The target is VacJ from Neisseriaceae, with the sequence: MYEVNRSVFIVVPREPFWQWLSNLPHSDLGDLTLAELQQDANSYLVPACQNIDEVWDEIEARTETIFAAELADWCDDESYWPDLTAELFNEWFNVQISSIVTDLADEPIEREAFADLDLNLN

The starting design is a 66-residue minibinder: VSALAQAKMNRVDQLLTDVEDAPPIDEAKEARAARVQRKVNEYVPPDDPRVADLMRRIAAIEREMQ

The predicted pose of the binder on its target:
């Protein structure tokens, strides 16, 4: 097994995100519930941190990018997006942090660039 | 098929329709559709007719991008 030079966090949607999603035009959610939506939480890697406070610093530096990535899974029209502030991000999502990532795979981690989102990100 | 998987397939369908209807290919929208579909594929078997249709559309767009 391998240790990697990364820390991980998981972004779990809260009620405000669910309300936004439920009110989008053309969003066909059927019988989807918040609990089911939370089964789809995304994971993010940052450079390895010594403690949770350092992971929060990395998150805060990237809040706009993380927030946009979560919204873009469901809506890529920025006219429907909230302001991508840290305050709203923390209200809309529960962040679960783990500072140590252990890689059980035999092969090295591979990375592929994700195509640029057609979004107005800084 | 769960409500989560249905909602995600509806999202993929809309993204792919937008790409198909508006040349030139919007690569960011296609990449998003493919990403959301990969999550669907964790929940729904590949022989499901809707999955097969969405995967065929993704493959066709990706061939045009090359």
């Amino acid at each position: 097994m391998y240790e990697v030079n990364r820390s991980v966090f998981i972004v779990v949607p809260r009620e405000p995100f669910w309300q936004w999603l439920s009110n989008l035009p053309h969003s066909d959610l059927g019988d989807l519930t918040l609990a089911e939506l939370q089964q789809d939480a995304n994971s993010y890697l940052v450079p390895a941190c010594q403690n949770i406070d350092e992971v929060w610093d990395e998150i805060e530096a990237r809040t706009e990018t993380i927030f946009a990535a979560e919204l873009a899974d469901w809506c890529d029209d920025e006219s429907y997006w909230p302001d991508l502030t840290a305050e709203l991000f923390n209200e809309w999502f529960n962040v679960q942090i783990s500072s140590i990532v252990t890689d059980l795979a035999d092969e090295p981690i591979e990375r592929e660039a994700f195509a640029d989102l057609d979004l107005n990100l800084n | 098929v769960s409500a989560l998987a249905q909602a995600k397939m509806n999202r993929v369908d809309q993204l792919l329709t937008d790409v198909e209807d508006a040349p030139p290919i919007d690569e960011a929208k296609e990449a998003r559709a493919a990403r959301v579909q990969r999550k669907v594929n964790e929940y729904v078997p590949p022989d499901d007719p809707r999955v097969a249709d969405l995967m065929r559309r993704i493959a066709a767009i990706e061939r045009e991008m090359q």

The site on VacJ combines a hydrophobic patch (Leu29, Leu32, Leu37 and Trp74) with several acidic residues, including Asp28, Asp40, Asp73 and Asp76. The binder's first helix covers the patch, while its second runs past the target's Asn42, Asp73 and Phe114. All structures and mutational effects here are inferred from computational predictions, and none is measured.

## Variant 1: R35M and V36K

The starting design is the first parent sequence, meaning the best design so far. In its second helix, Arg35 forms a salt bridge with VacJ's Asp73, hydrogen-bonds to Asn42 and rests against Phe114, while Val36 only grazes Asp73. When R35M and V36K are introduced, the predicted complex is far weaker, with no reliable binding pose. Losing the arginine is a plausible cause, although the two mutations cannot be separated here.

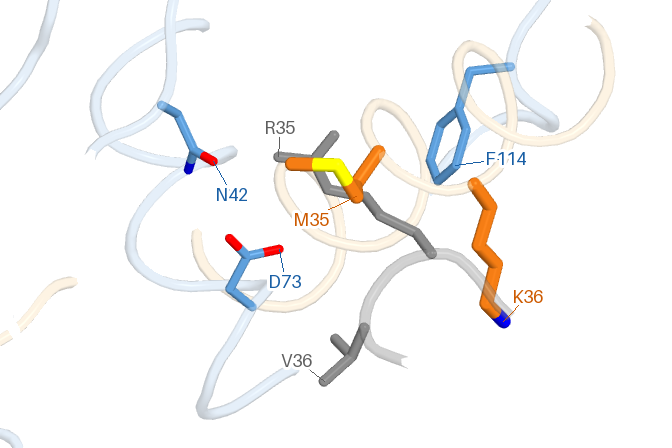
R35M and V36K on the parent's pose near VacJ's Asn42, Asp73 and Phe114, with old side chains gray, new ones orange and target residues blue. The close-ups each come from a single predicted structure, whose polar contacts are dashed; some don't hold up in repeat predictions, and the text doesn't count them.

## Variant 2: R35Y

R35Y alone replaces that same arginine, the partner of VacJ's Asp73. It greatly weakens predicted binding, and the binder's placement becomes uncertain. Tyrosine can pack and hydrogen-bond but has no positive charge, which suggests that the salt bridge matters.

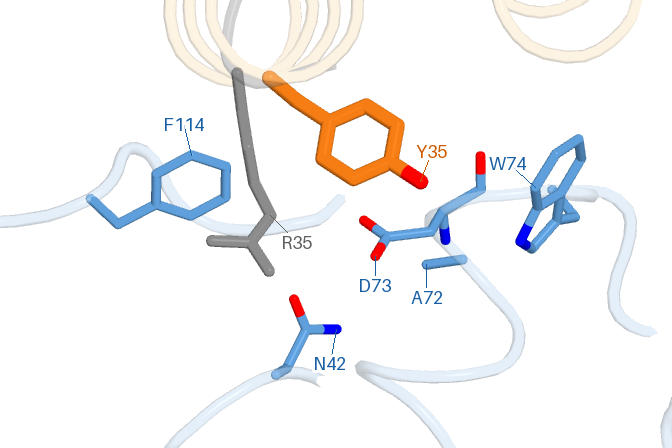
R35Y on the parent's pose, with VacJ's Asn42, Asp73, Trp74 and Phe114.

## Variant 3: K8M and A31L

The binder's Lys8, in the first helix, pairs with VacJ's Asp40 and lies against Trp74; its Ala31, in the second, touches the target's Phe114. It seems that K8M and A31L, placed together in the parent sequence, are highly unfavorable to predicted binding. No dependable pose emerges. Either the lost charge or crowding by the larger leucine could be responsible.

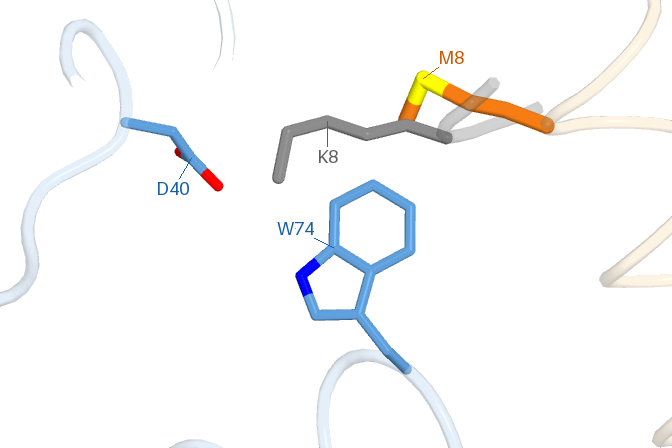
K8M on the parent's pose, beside VacJ's Asp40 and Trp74.

## Variant 4: D18E

D18E lengthens an acidic side chain in the binder's first helix that has no steady contact with VacJ. This variant is predicted to bind far less avidly than the parent sequence, and its pose is unresolved. The contacts do not explain so large an effect.

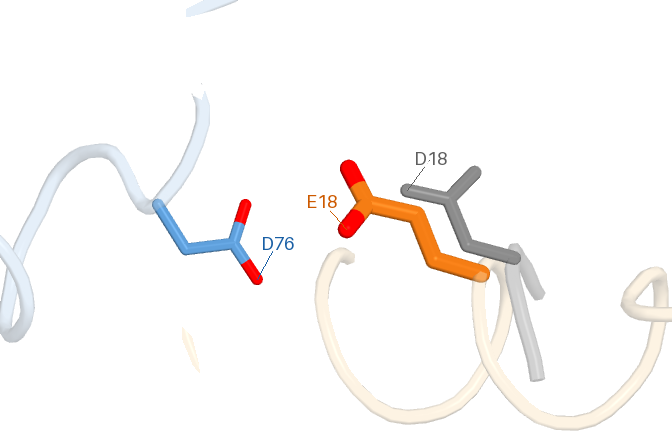
D18E, shown with VacJ's Asp76.

## Variant 5: V36N and K39Q

Both mutations lie in the binder's second helix. Val36 brushes VacJ's Asp73, whereas Lys39 makes a salt bridge with Asp40 and hydrogen-bonds to its backbone and to Asn42. Under V36N and K39Q, the interface is expected to become much weaker. There is no trustworthy pose to inspect, but neutral glutamine may be a poor substitute for lysine on this acidic surface.

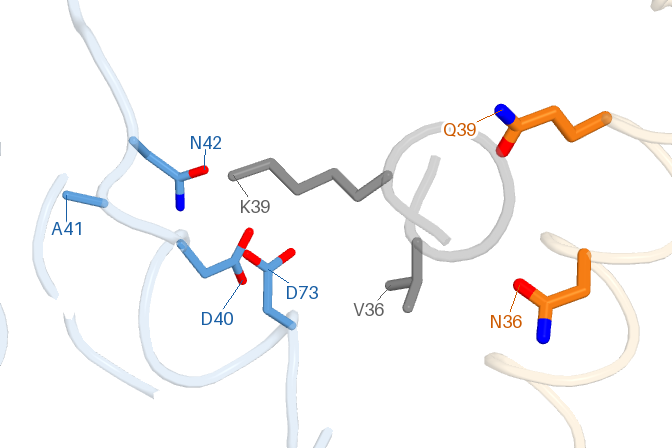
V36N and K39Q on the parent's pose, near VacJ's Asp40, Asn42 and Asp73.

## Variant 6: R11Y and K39Y

R11Y and K39Y put tyrosine in place of the binder's Arg11 and of Lys39, a partner of VacJ's Asp40. From the first helix, Arg11 hydrogen-bonds to the target backbone at Ala72, Asp73 and Trp74 and leans on Trp74 and Cys75. Computed affinity turns out far lower, with no settled pose. A single hydroxyl probably cannot replace arginine's several hydrogen-bond donors, though either mutation could account for the loss.

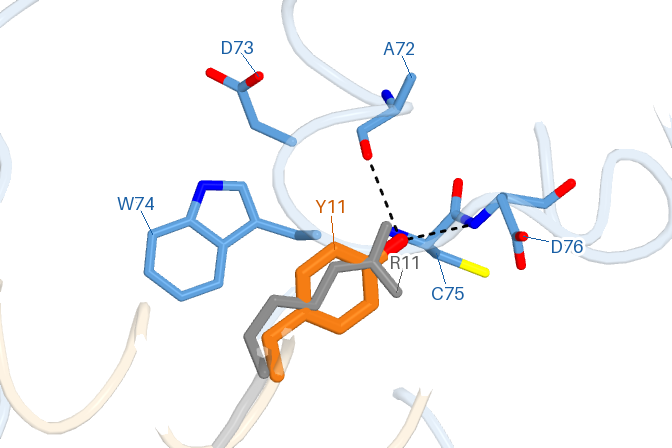
R11Y beside the VacJ stretch from Ala72 to Asp76.

## Variant 7: K8R and E30F

The binder's Lys8 contacts VacJ's Asp40 and Trp74, while its Glu30, in the second helix, has no consistent partner on the target. When K8R and E30F are introduced, the predicted complex is much tighter, and this variant becomes the parent sequence.

Arg8 keeps the salt bridge to Asp40 and packs against both Asp40 and Trp74. Phe30 makes no steady contact, and the binder's Lys39 switches its salt bridge from Asp40 to Asp73. Arginine's flat, charged guanidinium group may suit a spot bordered by a carboxylate and an aromatic ring. Removing Glu30 could also ease repulsion from the acidic target, so neither mutation can take sole credit.

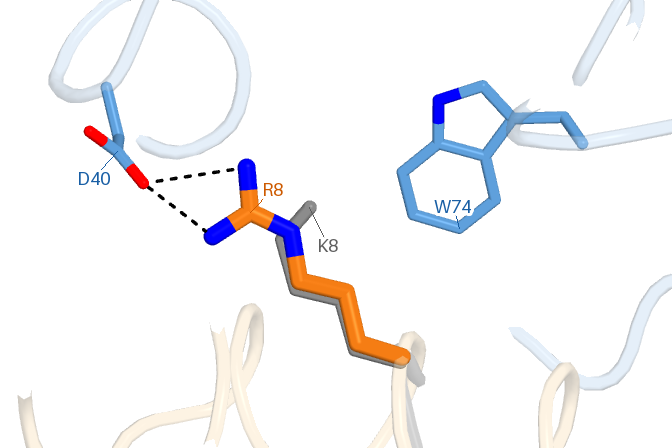
K8R with VacJ's Asp40 and Trp74.

## Variant 8: A7V and R8L

In the binder's first helix, Ala7 touches VacJ's Leu29 and Trp74, next to the Arg8 salt bridge with Asp40. Together, A7V and R8L weaken predicted binding. Val7 additionally reaches the target's Leu32, but Leu8 keeps only Trp74. Although the binder's Lys39 returns to Asp40, its Leu4 loses contact with Leu37 and Trp74, and its Asn10 loses a hydrogen bond to the Asp28 backbone. The added hydrophobic contact apparently does not repay these losses.

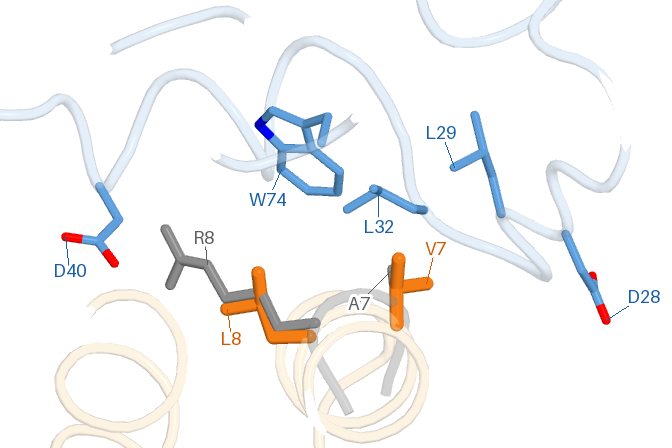
A7V and R8L among VacJ's Asp28, Leu29, Leu32, Asp40 and Trp74.

## Variant 9: D21N and R35H

The binder's Asp21, in the first helix, has no stable target contact; its Arg35 now engages VacJ's Asp73 and Phe114. In the parent sequence, D21N and R35H appear strongly unfavorable to modelled binding, and the pose is left uncertain. Histidine is shorter than arginine and mostly neutral, so it probably cannot sustain the salt bridge.

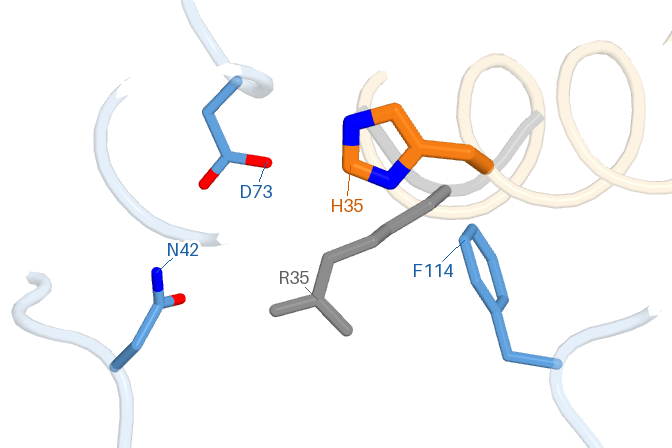
R35H on the parent's pose, near VacJ's Asn42, Asp73 and Phe114.

## Variant 10: D26V and K39T

Asp26 sits in a binder loop without steady target contact, and Lys39 links the second helix to VacJ's Asn42 and Asp73. The variant with D26V and K39T is predicted to bind much less avidly than the parent sequence. Val26 likewise finds no partner, and Thr39 merely skims Asp40. The binder's Arg8 and Gln14 gain hydrogen bonds to the target backbone at Asp40 and His26, respectively, but these seem not to replace lysine's reach and charge. D26V may also contribute.

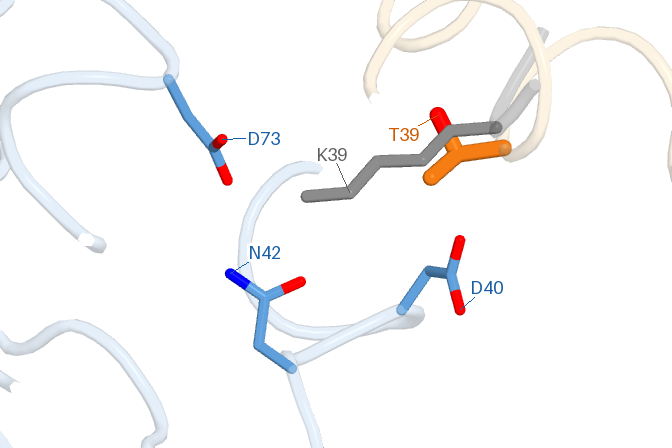
K39T with VacJ's Asp40, Asn42 and Asp73.

## Variant 11: R35H

Here R35H comes alone, replacing the arginine that contacts VacJ's Asp73 and Phe114. Under this mutation, the interface is expected to become far weaker. The binder shifts, and His35 makes only glancing contact with the target's Ala72. Elsewhere, the binder's Arg8, Arg11 and Lys29 lose contacts with Trp74, Cys75 and Asp76, respectively. R35H is thus damaging even without D21N, perhaps because Arg35 holds both helices in position.

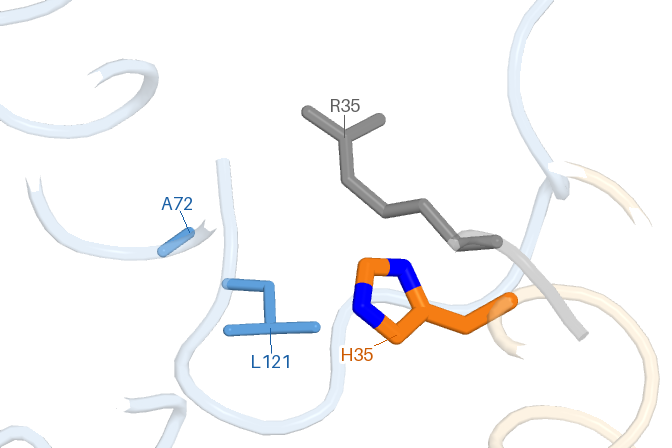
R35H near VacJ's Ala72 and Leu121, with the parent laid onto the variant's pose.

## Variant 12: V19I

V19I adds one carbon to a residue in the binder's first helix that makes no lasting contact with VacJ. Predicted affinity turns out far lower, and the binder cannot be placed with confidence. The interface contacts offer no explanation.

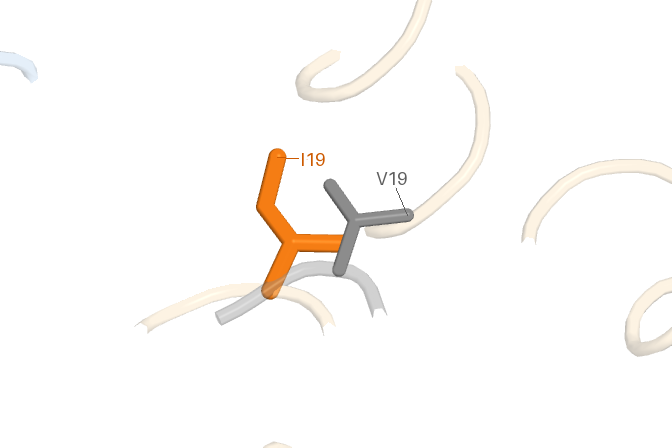
V19I, with no target residue near enough to draw.

## Variant 13: R11S and R32D

The binder's Arg11 holds the VacJ backbone from Ala72 to Trp74 and, in this parent, also pairs with Asp76. Its Arg32, in the second helix, bridges to Asp73 and rests on Ala72 and Phe114. When R11S and R32D are introduced, the modelled complex is much weaker and lacks a reliable pose. Serine is probably too short for Arg11's bonds, and aspartate would bring a negative charge toward Asp73; either could be costly.

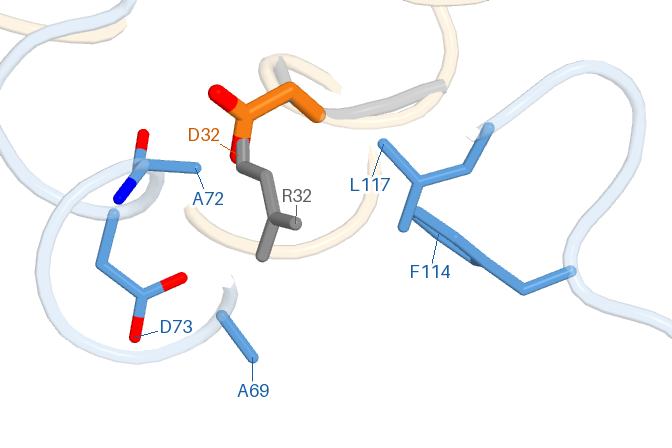
R32D on the parent's pose, with VacJ's Ala69, Ala72, Asp73, Phe114 and Leu117.

## Variant 14: A3H and L15Y

Along the binder's first helix, Ala3 sits against VacJ's Asp31, and Leu15 lightly touches Asp76. A3H with L15Y sharply weakens predicted binding, leaving no well-defined pose. The larger rings may not fit, but their separate effects are unknown.

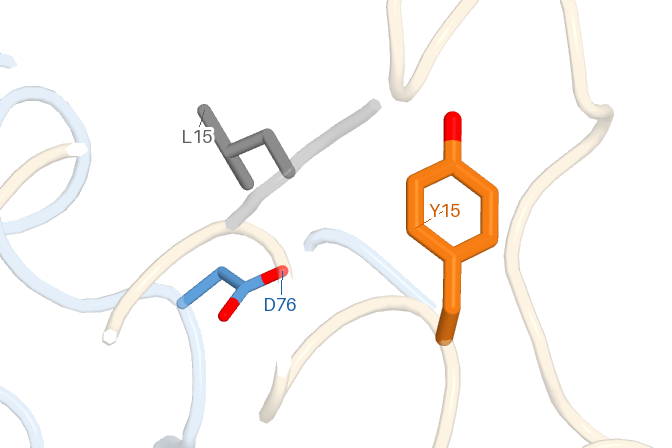
L15Y on the parent's pose, near VacJ's Asp76.

## Variant 15: R35V

R35V puts a short, branched side chain where the binder's arginine meets VacJ's Asp73 and Phe114. It seems very unfavorable to predicted binding. The pose shifts, leaving Val35 just touching the target's Asp116. The binder's Arg38 picks up Phe114, and its Arg8 gains the Asp40 backbone while losing Trp74. Both Arg11 and Lys29 lose their salt bridges to VacJ's Asp76. As with methionine, tyrosine and histidine, the likely problem is the missing positive charge at the end of a long side chain.

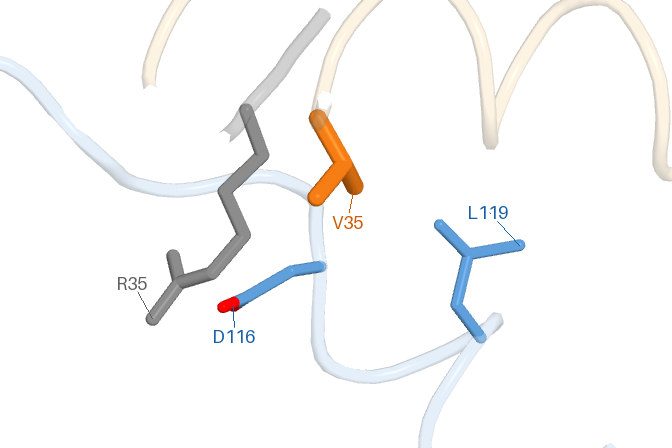
R35V near VacJ's Asp116 and Leu119, with the parent laid onto the variant's pose.

## Variant 16: E42F

E42F replaces a glutamate in the binder's second helix that has no regular contact with VacJ. The variant is predicted to bind more avidly than the parent sequence, and the mutation is kept. Phe42 makes no steady contact either, so direct packing does not explain the gain. Less negative charge near an acidic target is one possible reason.

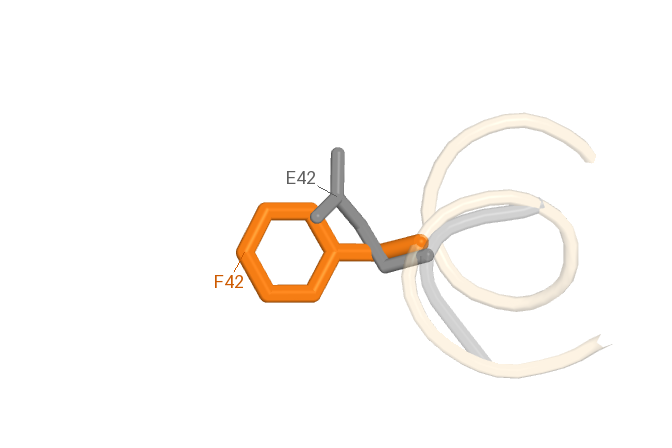
E42F, with no target residue near enough to draw.

## What the predictions favor

The best design carries K8R, E30F and E42F, and is predicted to bind far better than the start, with a confidently modelled interface: VSALAQARMNRVDQLLTDVEDAPPIDEAKFARAARVQRKVNFYVPPDDPRVADLMRRIAAIEREMQ

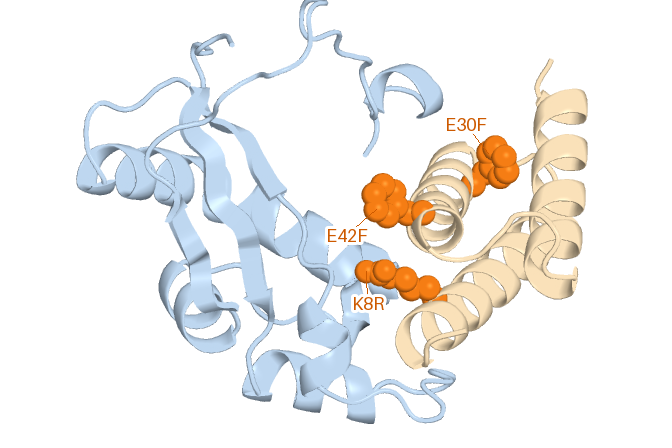
The final complex, with VacJ pale blue, the binder pale orange, and the K8R, E30F and E42F side chains as orange spheres.

The predictions favor long, positively charged side chains facing VacJ's aspartates. The binder's Arg8 pairs with Asp40; Arg11 and Lys29 pair with Asp76; and Arg32, Arg35 and Lys39 converge on Asp73. The arginines also pack against the target's Trp74 or Phe114, and Arg11 hydrogen-bonds to its backbone. The evidence is clearest for Arg35, where every replacement tried does far worse; Arg8, Arg11, Arg32 and Lys39 are tested only in paired mutations, and Lys29 not at all.

Around these charges, the binder's nonpolar Leu4 and Ala7 cover the hydrophobic patch, and its small Ala3 and Ala31 fit against the target. Its Asn10 and Tyr43 supply hydrogen bonds to VacJ's Asp28 and Asp40, respectively.

The predictions argue against shortening, neutralizing or reversing the charge of the basic interface residues. Away from the contacts, they favor phenylalanine over glutamate at binder position 42, and possibly at 30. Such positions should not be assumed free to vary, however, since even the conservative D18E and V19I greatly lower predicted binding.